Side-chain substitutions in a minibinder for a hemerythrin domain protein

The target is a hemerythrin domain-containing protein from Betaproteobacteria.

Target sequence: MSRIRAYMSADHRRCDAHFVAAEEAVLAGDWEAAGAAFRRYGDALDAHLAMEEEVLFPAFEEETGMTGGPTAMMRAEHRELRSLVRRVQDALTHREVEAWLGSSEMLRILAQQHDLKEEGVLYPMMDRALAGRQDELLPQIASLAAEAADA

Starting binder sequence: MKDDRDDKERDRRRLRKIRKDVMKMYKILSKNGGVNPDDVIKILPKFLPKLLDDIRKRRRRRRELLRRRR

A model of the two together, with the target as the first chain:
């Protein structure tokens, strides 16, 4: 069963929808709407990364004994993602079109490549390695999503 | 960035990087057990063309935005 992959892949789409909304707002010349939409992207991404960093990555590392492998690679990319999110938000706040174009392009590409590696490699492996723990783990990540929505 | 040749070269570099990263992940996972290499190898070809198509669509959209900015 691909329950982790299905849940987390859908969550990538949820995050991406906010990014797209921010881009559409910039195209329409509405910088305030763009800033608001991009803040929603940042919040969605924070919740998504918490599911991985607090629940899924530790469980996978425990089950496989691997701490310097794929999850370490993904944690490093999480730091890059967070850095680019801050740069994009800064460009939106200051209405700097060229800074926004550059930073949002870098963020989109990094996010797409990051999500591909997770959806194509890591999440399927998690479904295999954690098959006996899905009933334990899926409620935990859903609880993090619910906490983010109530904040 | 405006030259189609430059875009194609950037796209090739991006594909090489993602392929390298996936192969690194695959090698580590295979060594440490529990991973069926055939499953991983079958999944990746489905995503690479879509990634490239998304990059190209995004590039076209951004060029349209640049033509219209103030």
């Amino acid at each position: 069963m691909s329950r982790i992959r299905a849940y987390m892949s859908a969550d990538h789409r949820r995050c991406d929808a906010h990014f797209v909304a921010a881009e559409e707002a910039v195209l329409a010349g509405d910088w305030e709407a763009a800033g608001a939409a991009f803040r929603r992207y940042g919040d969605a991404l924070d919740a998504h990364l918490a599911m991985e960093e607090e629940v899924l990555f530790p469980a996978f590392e425990e089950e496989t004994g691997m701490t310097g492998g794929p999850t370490a690679m993904m944690r490093a990319e999480h730091r890059e993602l967070r850095s680019l999110v801050r740069r994009v938000q800064d460009a939106l706040t200051h209405r700097e079109v060229e800074a926004w174009l550059g930073s949002s392009e870098m963020l989109r590409i990094l996010a797409q490549q990051h999500d591909l590696k997770e959806e194509g490699v890591l999440y399927p492996m998690m479904d295999r390695a954690l098959a006996g723990r899905q009933d334990e783990l899926l409620p935990q990540i859903a609880s993090l999503a619910a906490e983010a929505a109530d904040a | 960035m405006k030259d189609d040749r430059d875009d194609k070269e950037r796209d090739r570099r991006r594909l090489r990087k993602i392929r390298k990263d996936v192969m690194k992940m695959y090698k580590i996972l295979s060594k440490n057990g529990g991973v069926n290499p055939d499953d991983v190898i079958k999944i990746l070809p489905k995503f690479l063309p879509k990634l490239l198509d998304d990059i190209r669509k995004r590039r076209r959209r951004r060029r349209e935005l640049l033509r219209r900015r103030r």

All structures and binding outcomes here are computed, and none has been measured in an experiment.

Q: Is the predicted effect of the binder substitution L51Q on affinity enhancing, neutral or detrimental?

A: Detrimental. Leu51, on the binder's second helix, rests against the target's Gln112 and Leu116. With glutamine there, the binder has no reliably modelled position, perhaps because a polar amide is a poor partner for Leu116. The starting design remains the baseline, the best design so far, on which the next step builds.

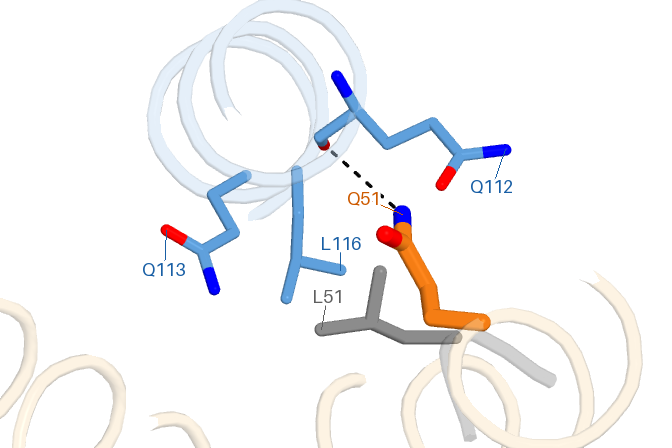
L51Q, with the old side chain in gray, the new one in orange, and target residues Gln112, Gln113 and Leu116 in blue. These views use one predicted model apiece and draw its polar contacts as dashes; the text follows the consensus of the predictions, so the two can differ.

Q: Does the F47M variant gain or lose predicted affinity compared with the baseline?

A: It gains predicted affinity. On the second helix, methionine meets the same target residues as phenylalanine did, Leu116 and Gly120. A flexible nonpolar chain may fit this surface better than a rigid ring. The gain comes despite a lost salt bridge between binder Arg58 and target Glu23. F47M joins the baseline.

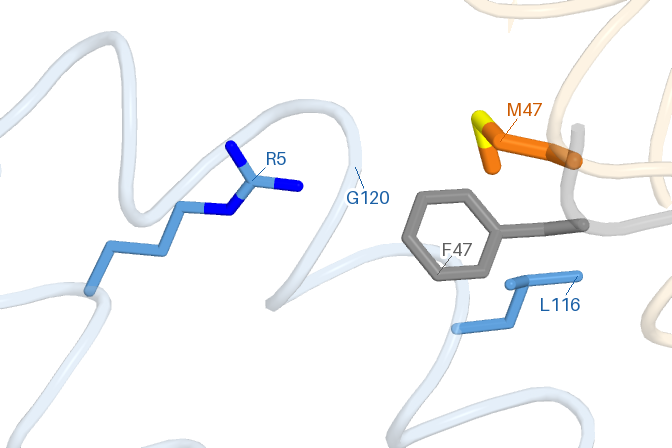
F47M beside target residues Arg5, Leu116 and Gly120.

Q: Relative to the baseline, would L29K be expected to raise or lower binding?

A: Lower it, most likely, and by a lot. Leu29, on the binder's first helix, sits against the target's Met66, Pro70 and Met125. Lysine brings a charge to this greasy patch, which may be why the variant cannot be placed with confidence. Leucine stays.

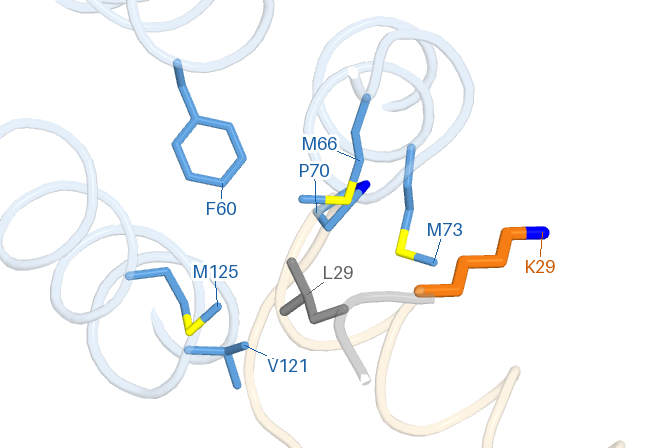
L29K overlaid on the baseline pose, with target residues including Met66, Pro70 and Met125.

Q: If I18R were the only difference from the baseline, would predicted binding remain the same?

A: No, it is predicted to fall sharply. Ile18, on the binder's first helix, touches the target's Gln113, Leu116 and Lys117. No dependable arrangement emerges for the arginine variant. Its length and its positive charge near Lys117 are both plausible problems, and the substitution is dropped.

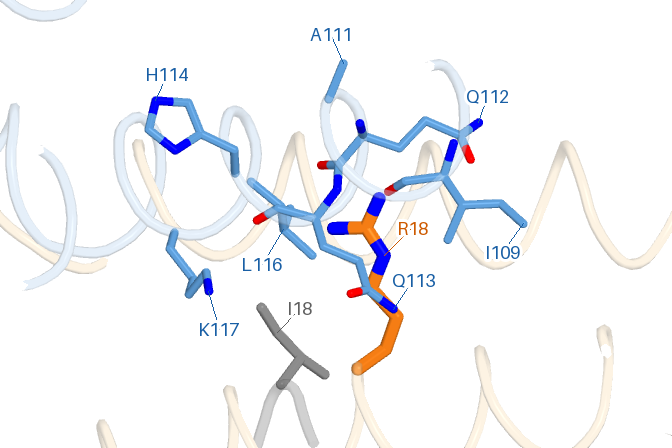
I18R overlaid on the baseline pose, with target residues including Gln113, Leu116 and Lys117.

Q: Does L66Y compromise modelled recognition of the target?

A: No, predicted recognition is essentially unaffected. Near the end of the second helix, binder Leu66 touches the target's Leu27 and Leu101, while tyrosine keeps only Leu101. Elsewhere, binder Asn36 gains a backbone hydrogen bond to target Arg128, and binder Val40 reaches target Met125. With no net benefit, the baseline stands.

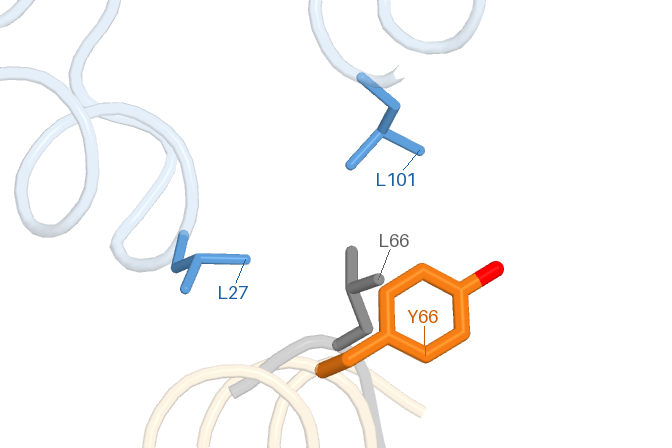
L66Y next to target residues Leu27 and Leu101.

Q: How should the predicted effect of R14Y on affinity be classified: enhancing, neutral or detrimental?

A: Neutral. Arg14, on the binder's first helix, leans on target Ile109. Tyrosine keeps that contact and adds target Gln113, and new contacts appear elsewhere, including binder Ile43 with target Pro124. These additions bring no clear advantage, so arginine stays.

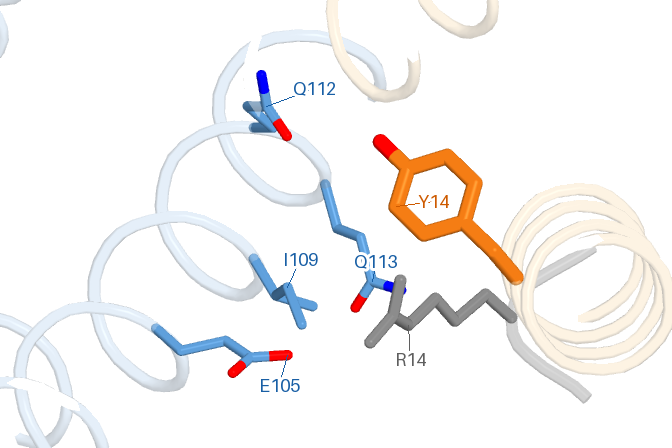
R14Y with target residues Glu105, Ile109, Gln112 and Gln113.

Q: Compared with the baseline, does the L66F variant gain or lose computed affinity?

A: Neither; computed affinity is about the same. Like tyrosine, phenylalanine keeps target Leu101 and gives up target Leu27. This position seems to tolerate a ring, with or without a hydroxyl, but gains nothing from it. The binder retains Leu66.

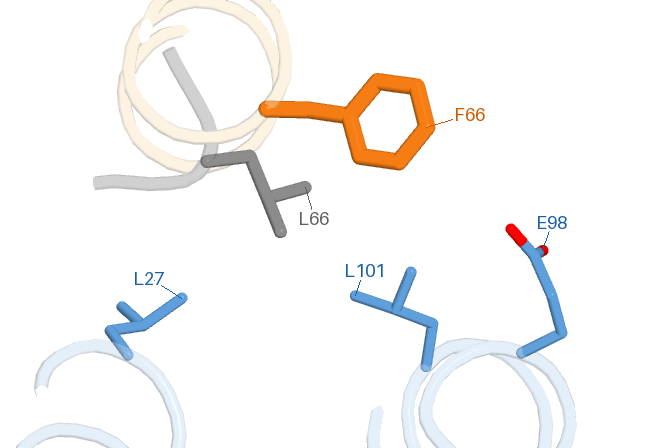
L66F with target residues Leu27, Glu98 and Leu101.

Q: Would L51E be expected to raise or lower binding relative to the baseline?

A: Most likely lower it, and severely. Where binder Leu51 lies against the target's Gln112 and Leu116, glutamate leaves the whole pose uncertain. Glutamine also hurt here, though less, which suggests that this spot disfavors polarity and penalizes a negative charge further. Leucine is kept.

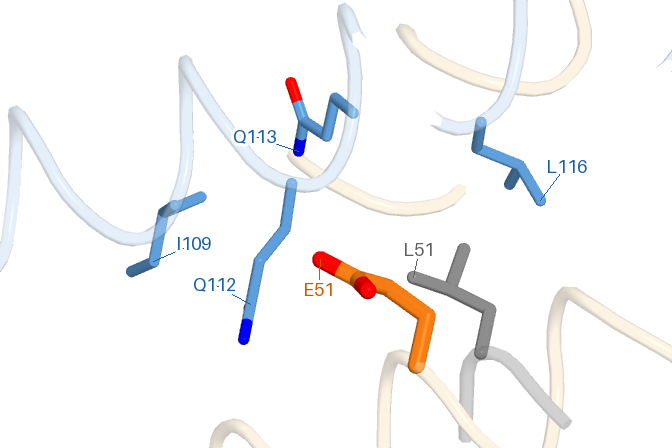
L51E among target residues Ile109, Gln112, Gln113 and Leu116.

Q: With V35I as the only change to the baseline, would modelled binding remain the same?

A: No, it is predicted to increase. Val35, in the loop between the binder's helices, touches target Met125. Isoleucine, one carbon larger, also reaches the target's Phe60 and Thr64, probably covering this mostly nonpolar patch better. The salt bridge from binder Arg58 to target Glu23 returns as well. V35I is carried forward with F47M.

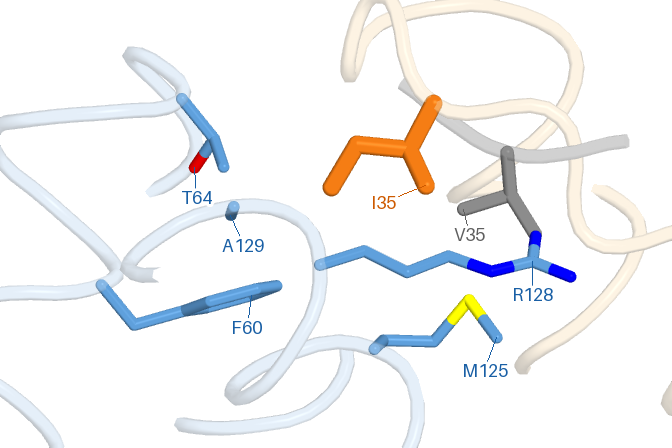
V35I with target residues including Phe60, Thr64 and Met125.

Q: Does I18V compromise predicted recognition of the target?

A: No, predicted recognition improves. The smaller valine keeps target Gln113 but lets go of Leu116 and Lys117, so its own contacts do not explain the gain. Elsewhere, binder Arg14 gains a backbone hydrogen bond to Gln113, binder Met25 reaches target Met74, and binder Arg62 forms a salt bridge with target Glu23. Trimming the side chain may let the helices settle better. I18V enters the baseline.

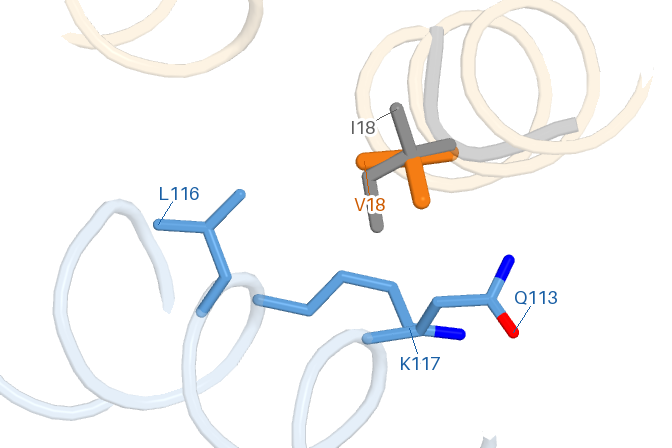
I18V facing target residues Gln113, Leu116 and Lys117.

Q: Is M25F predicted to be enhancing, neutral or detrimental for affinity?

A: Strongly detrimental. Met25, on the binder's first helix, nestles among the target's Pro70, Met73, Met74, Lys117 and Val121. Phenylalanine keeps all of these and adds Leu122, but binder Arg14 loses its backbone hydrogen bond and binder Asp21 parts from target Met73. The rigid ring may fit only by shifting the helix. Methionine stays.

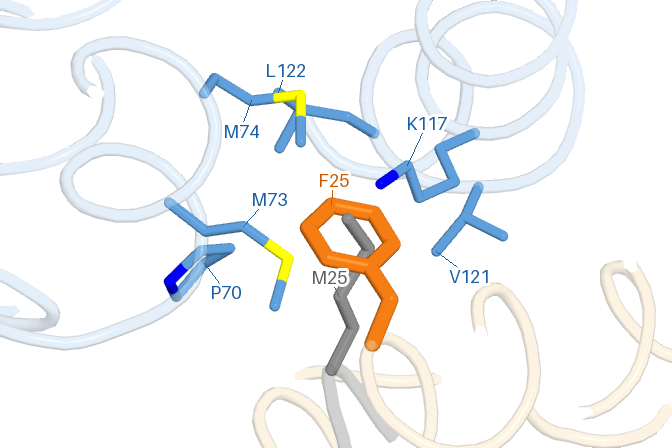
M25F among target residues Pro70, Met73, Met74, Lys117, Val121 and Leu122.

Q: Does the M25I variant gain or lose modelled affinity against the baseline?

A: It loses a great deal of modelled affinity. Isoleucine holds the target's Pro70, Met73 and Val121 but misses Met74 and Lys117, and binder Arg14 again loses its hydrogen bond. Taken with M25F, this suggests that the pocket needs methionine's slender reach as well as its nonpolar character. The baseline is unchanged.

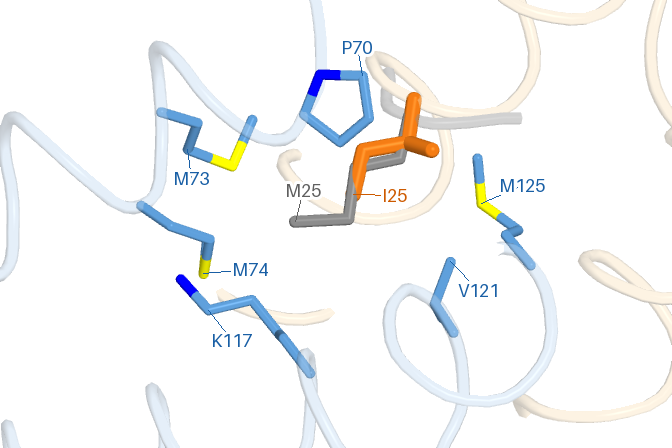
M25I with target residues including Pro70, Met73, Met74, Lys117 and Val121.

Q: Relative to the baseline, is V40F expected to raise or lower binding?

A: Lower it substantially, most likely. Early in the second helix, binder Val40 touches target Val121, and so does phenylalanine. Elsewhere, binder Arg62 loses the target's Glu23 and Trp100, while binder Arg14 trades its backbone hydrogen bond for a salt bridge to target Glu105. The added bulk may unseat distant contacts, and valine is retained.

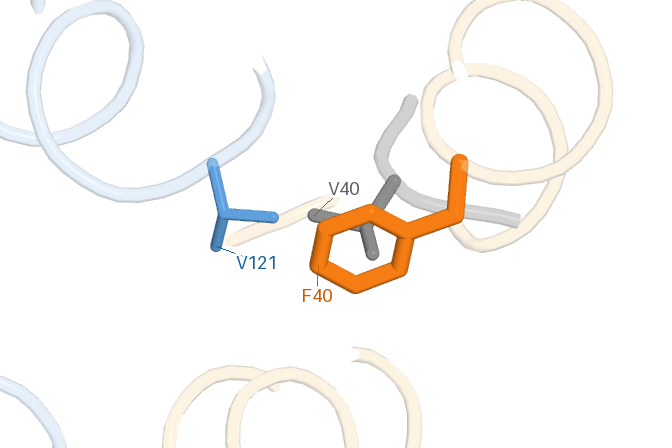
V40F beside target residue Val121.

Q: If L29A were the only difference from the baseline, would computed binding remain the same?

A: No, it is predicted to decrease. Alanine still meets the target's Met66 and Met125 but falls short of Pro70. Binder Ile35 also loses target Phe60, and the backbone hydrogen bonds of binder Arg14 and Asn36 disappear. Alongside L29K, this suggests that the patch needs a side chain both nonpolar and sizeable. Leucine stays.

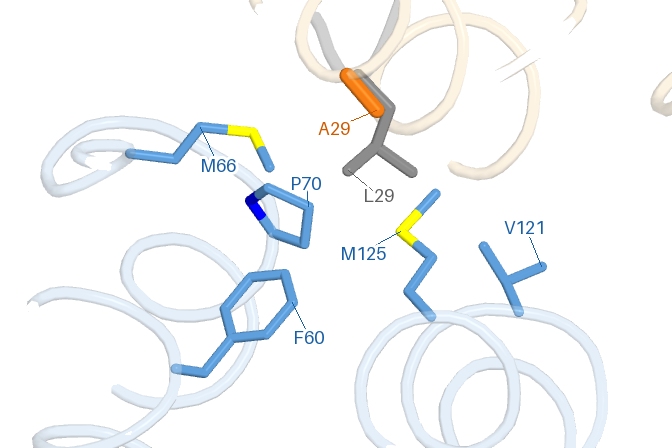
L29A with target residues Phe60, Met66, Pro70, Val121 and Met125.

Q: Does R62F compromise modelled recognition of the target?

A: Yes, predicted recognition is badly compromised. Arg62, on the binder's second helix, forms a salt bridge with target Glu23, hydrogen bonds to target Ser104 and the Leu101 backbone, and lies along the target's Trp100, Leu101 and Glu105. Phenylalanine touches the target's Glu23, Leu27, Trp100 and Leu101 but cannot make those polar bonds, which probably explains the loss. Arginine is kept.

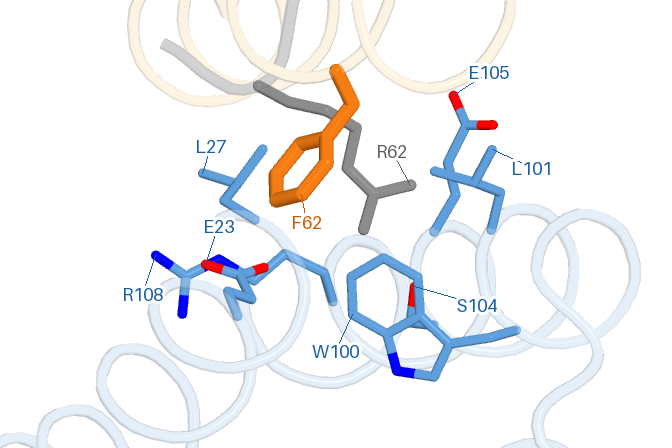
R62F with target residues including Glu23, Leu27, Trp100, Leu101 and Ser104.

Q: Is the computed effect of V18D on affinity enhancing, neutral or detrimental?

A: Detrimental, by a wide margin. Binder Val18 rests on target Gln113, whereas the aspartate variant gives no trustworthy pose. Charges of both signs have now fared poorly here, even with target Lys117 nearby, possibly because either would have to shed water at the interface. Valine remains.

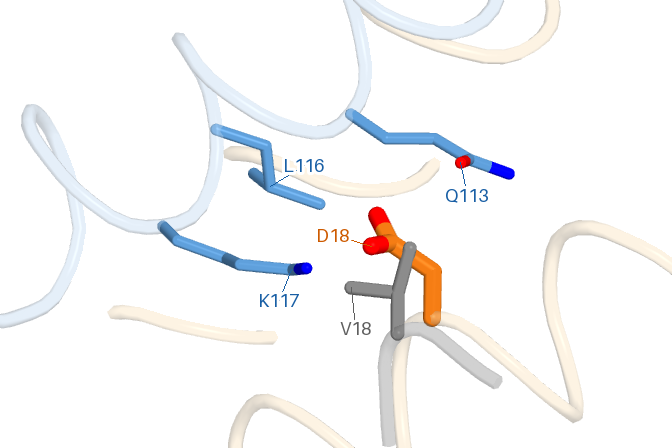
V18D near target residues Gln113, Leu116 and Lys117.

Q: Does the N36L variant gain or lose predicted affinity compared with the baseline?

A: It loses predicted affinity heavily. In the binder's loop, Asn36 makes a backbone hydrogen bond to target Arg128. Leucine contacts target Met125 instead, and neighboring binder Ile35 slips off target Phe60. Asparagine may support a loop shape that leucine cannot, and the substitution is discarded.

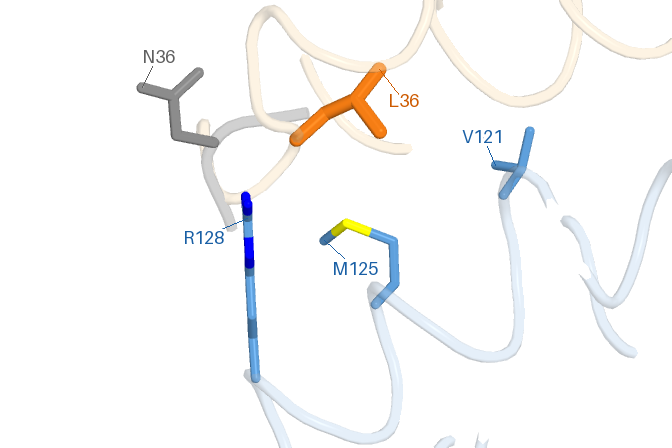
N36L with target residues Val121, Met125 and Arg128.

Q: Would M47K be expected to raise or lower binding relative to the baseline?

A: Lower it, most likely, and steeply. Binder Met47 covers the target's Leu116 and Gly120, while lysine keeps only Leu116. The binder's loop loses the target's Phe60 and Arg128, and binder Arg58 loses a salt bridge to target Asp16. Lysine is flexible like methionine, so its charge is the likely problem. Methionine stays.

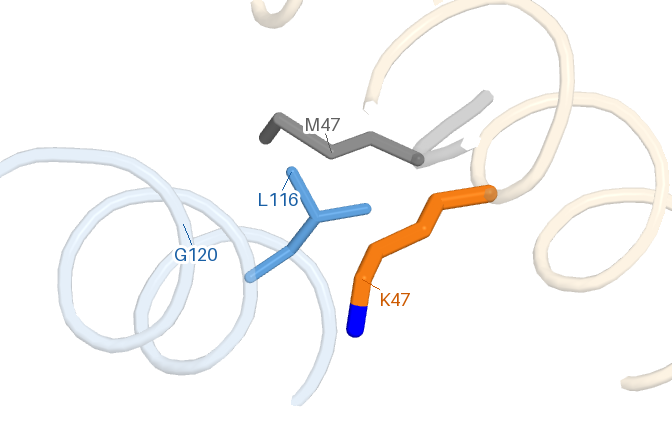
M47K beside target residues Leu116 and Gly120.

The best design overall carries F47M, V35I and I18V. It is predicted to bind far better than the starting design, and its interface is modelled with confidence.

Final binder sequence: MKDDRDDKERDRRRLRKVRKDVMKMYKILSKNGGINPDDVIKILPKMLPKLLDDIRKRRRRRRELLRRRR

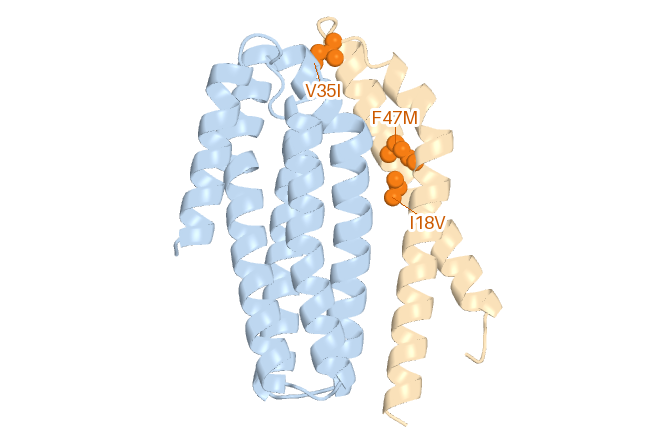
The final complex, with the target in pale blue, the binder in pale orange, and the I18V, V35I and F47M side chains as orange spheres.

The predictions favor a binder with well-fitted nonpolar side chains at the center of the interface. On the first helix, that means a small valine at 18 against target Gln113, a flexible methionine at 25 in the pocket around target Met73 and Met74, and leucine at 29 on the target's Met66, Pro70 and Met125. In the loop, they favor isoleucine at 35 for target Phe60 and asparagine at 36 beside target Arg128. On the second helix, they favor a compact valine at 40 against target Val121, with methionine at 47 and leucine at 51 on target Leu116. Farther along, position 62 calls for polar bonding, with arginine engaging the target's Glu23 and Ser104.

Binder positions 14 and 66 accept the aromatic rings tried there without benefiting. The predictions argue against charge at 18, 29, 47 and 51, a polar amide at 51, rings at 25, 40 and 62, isoleucine at 25, alanine at 29 and leucine at 36. Against this target, they reward a side chain's fit more consistently than its size or the extra neighbors it touches.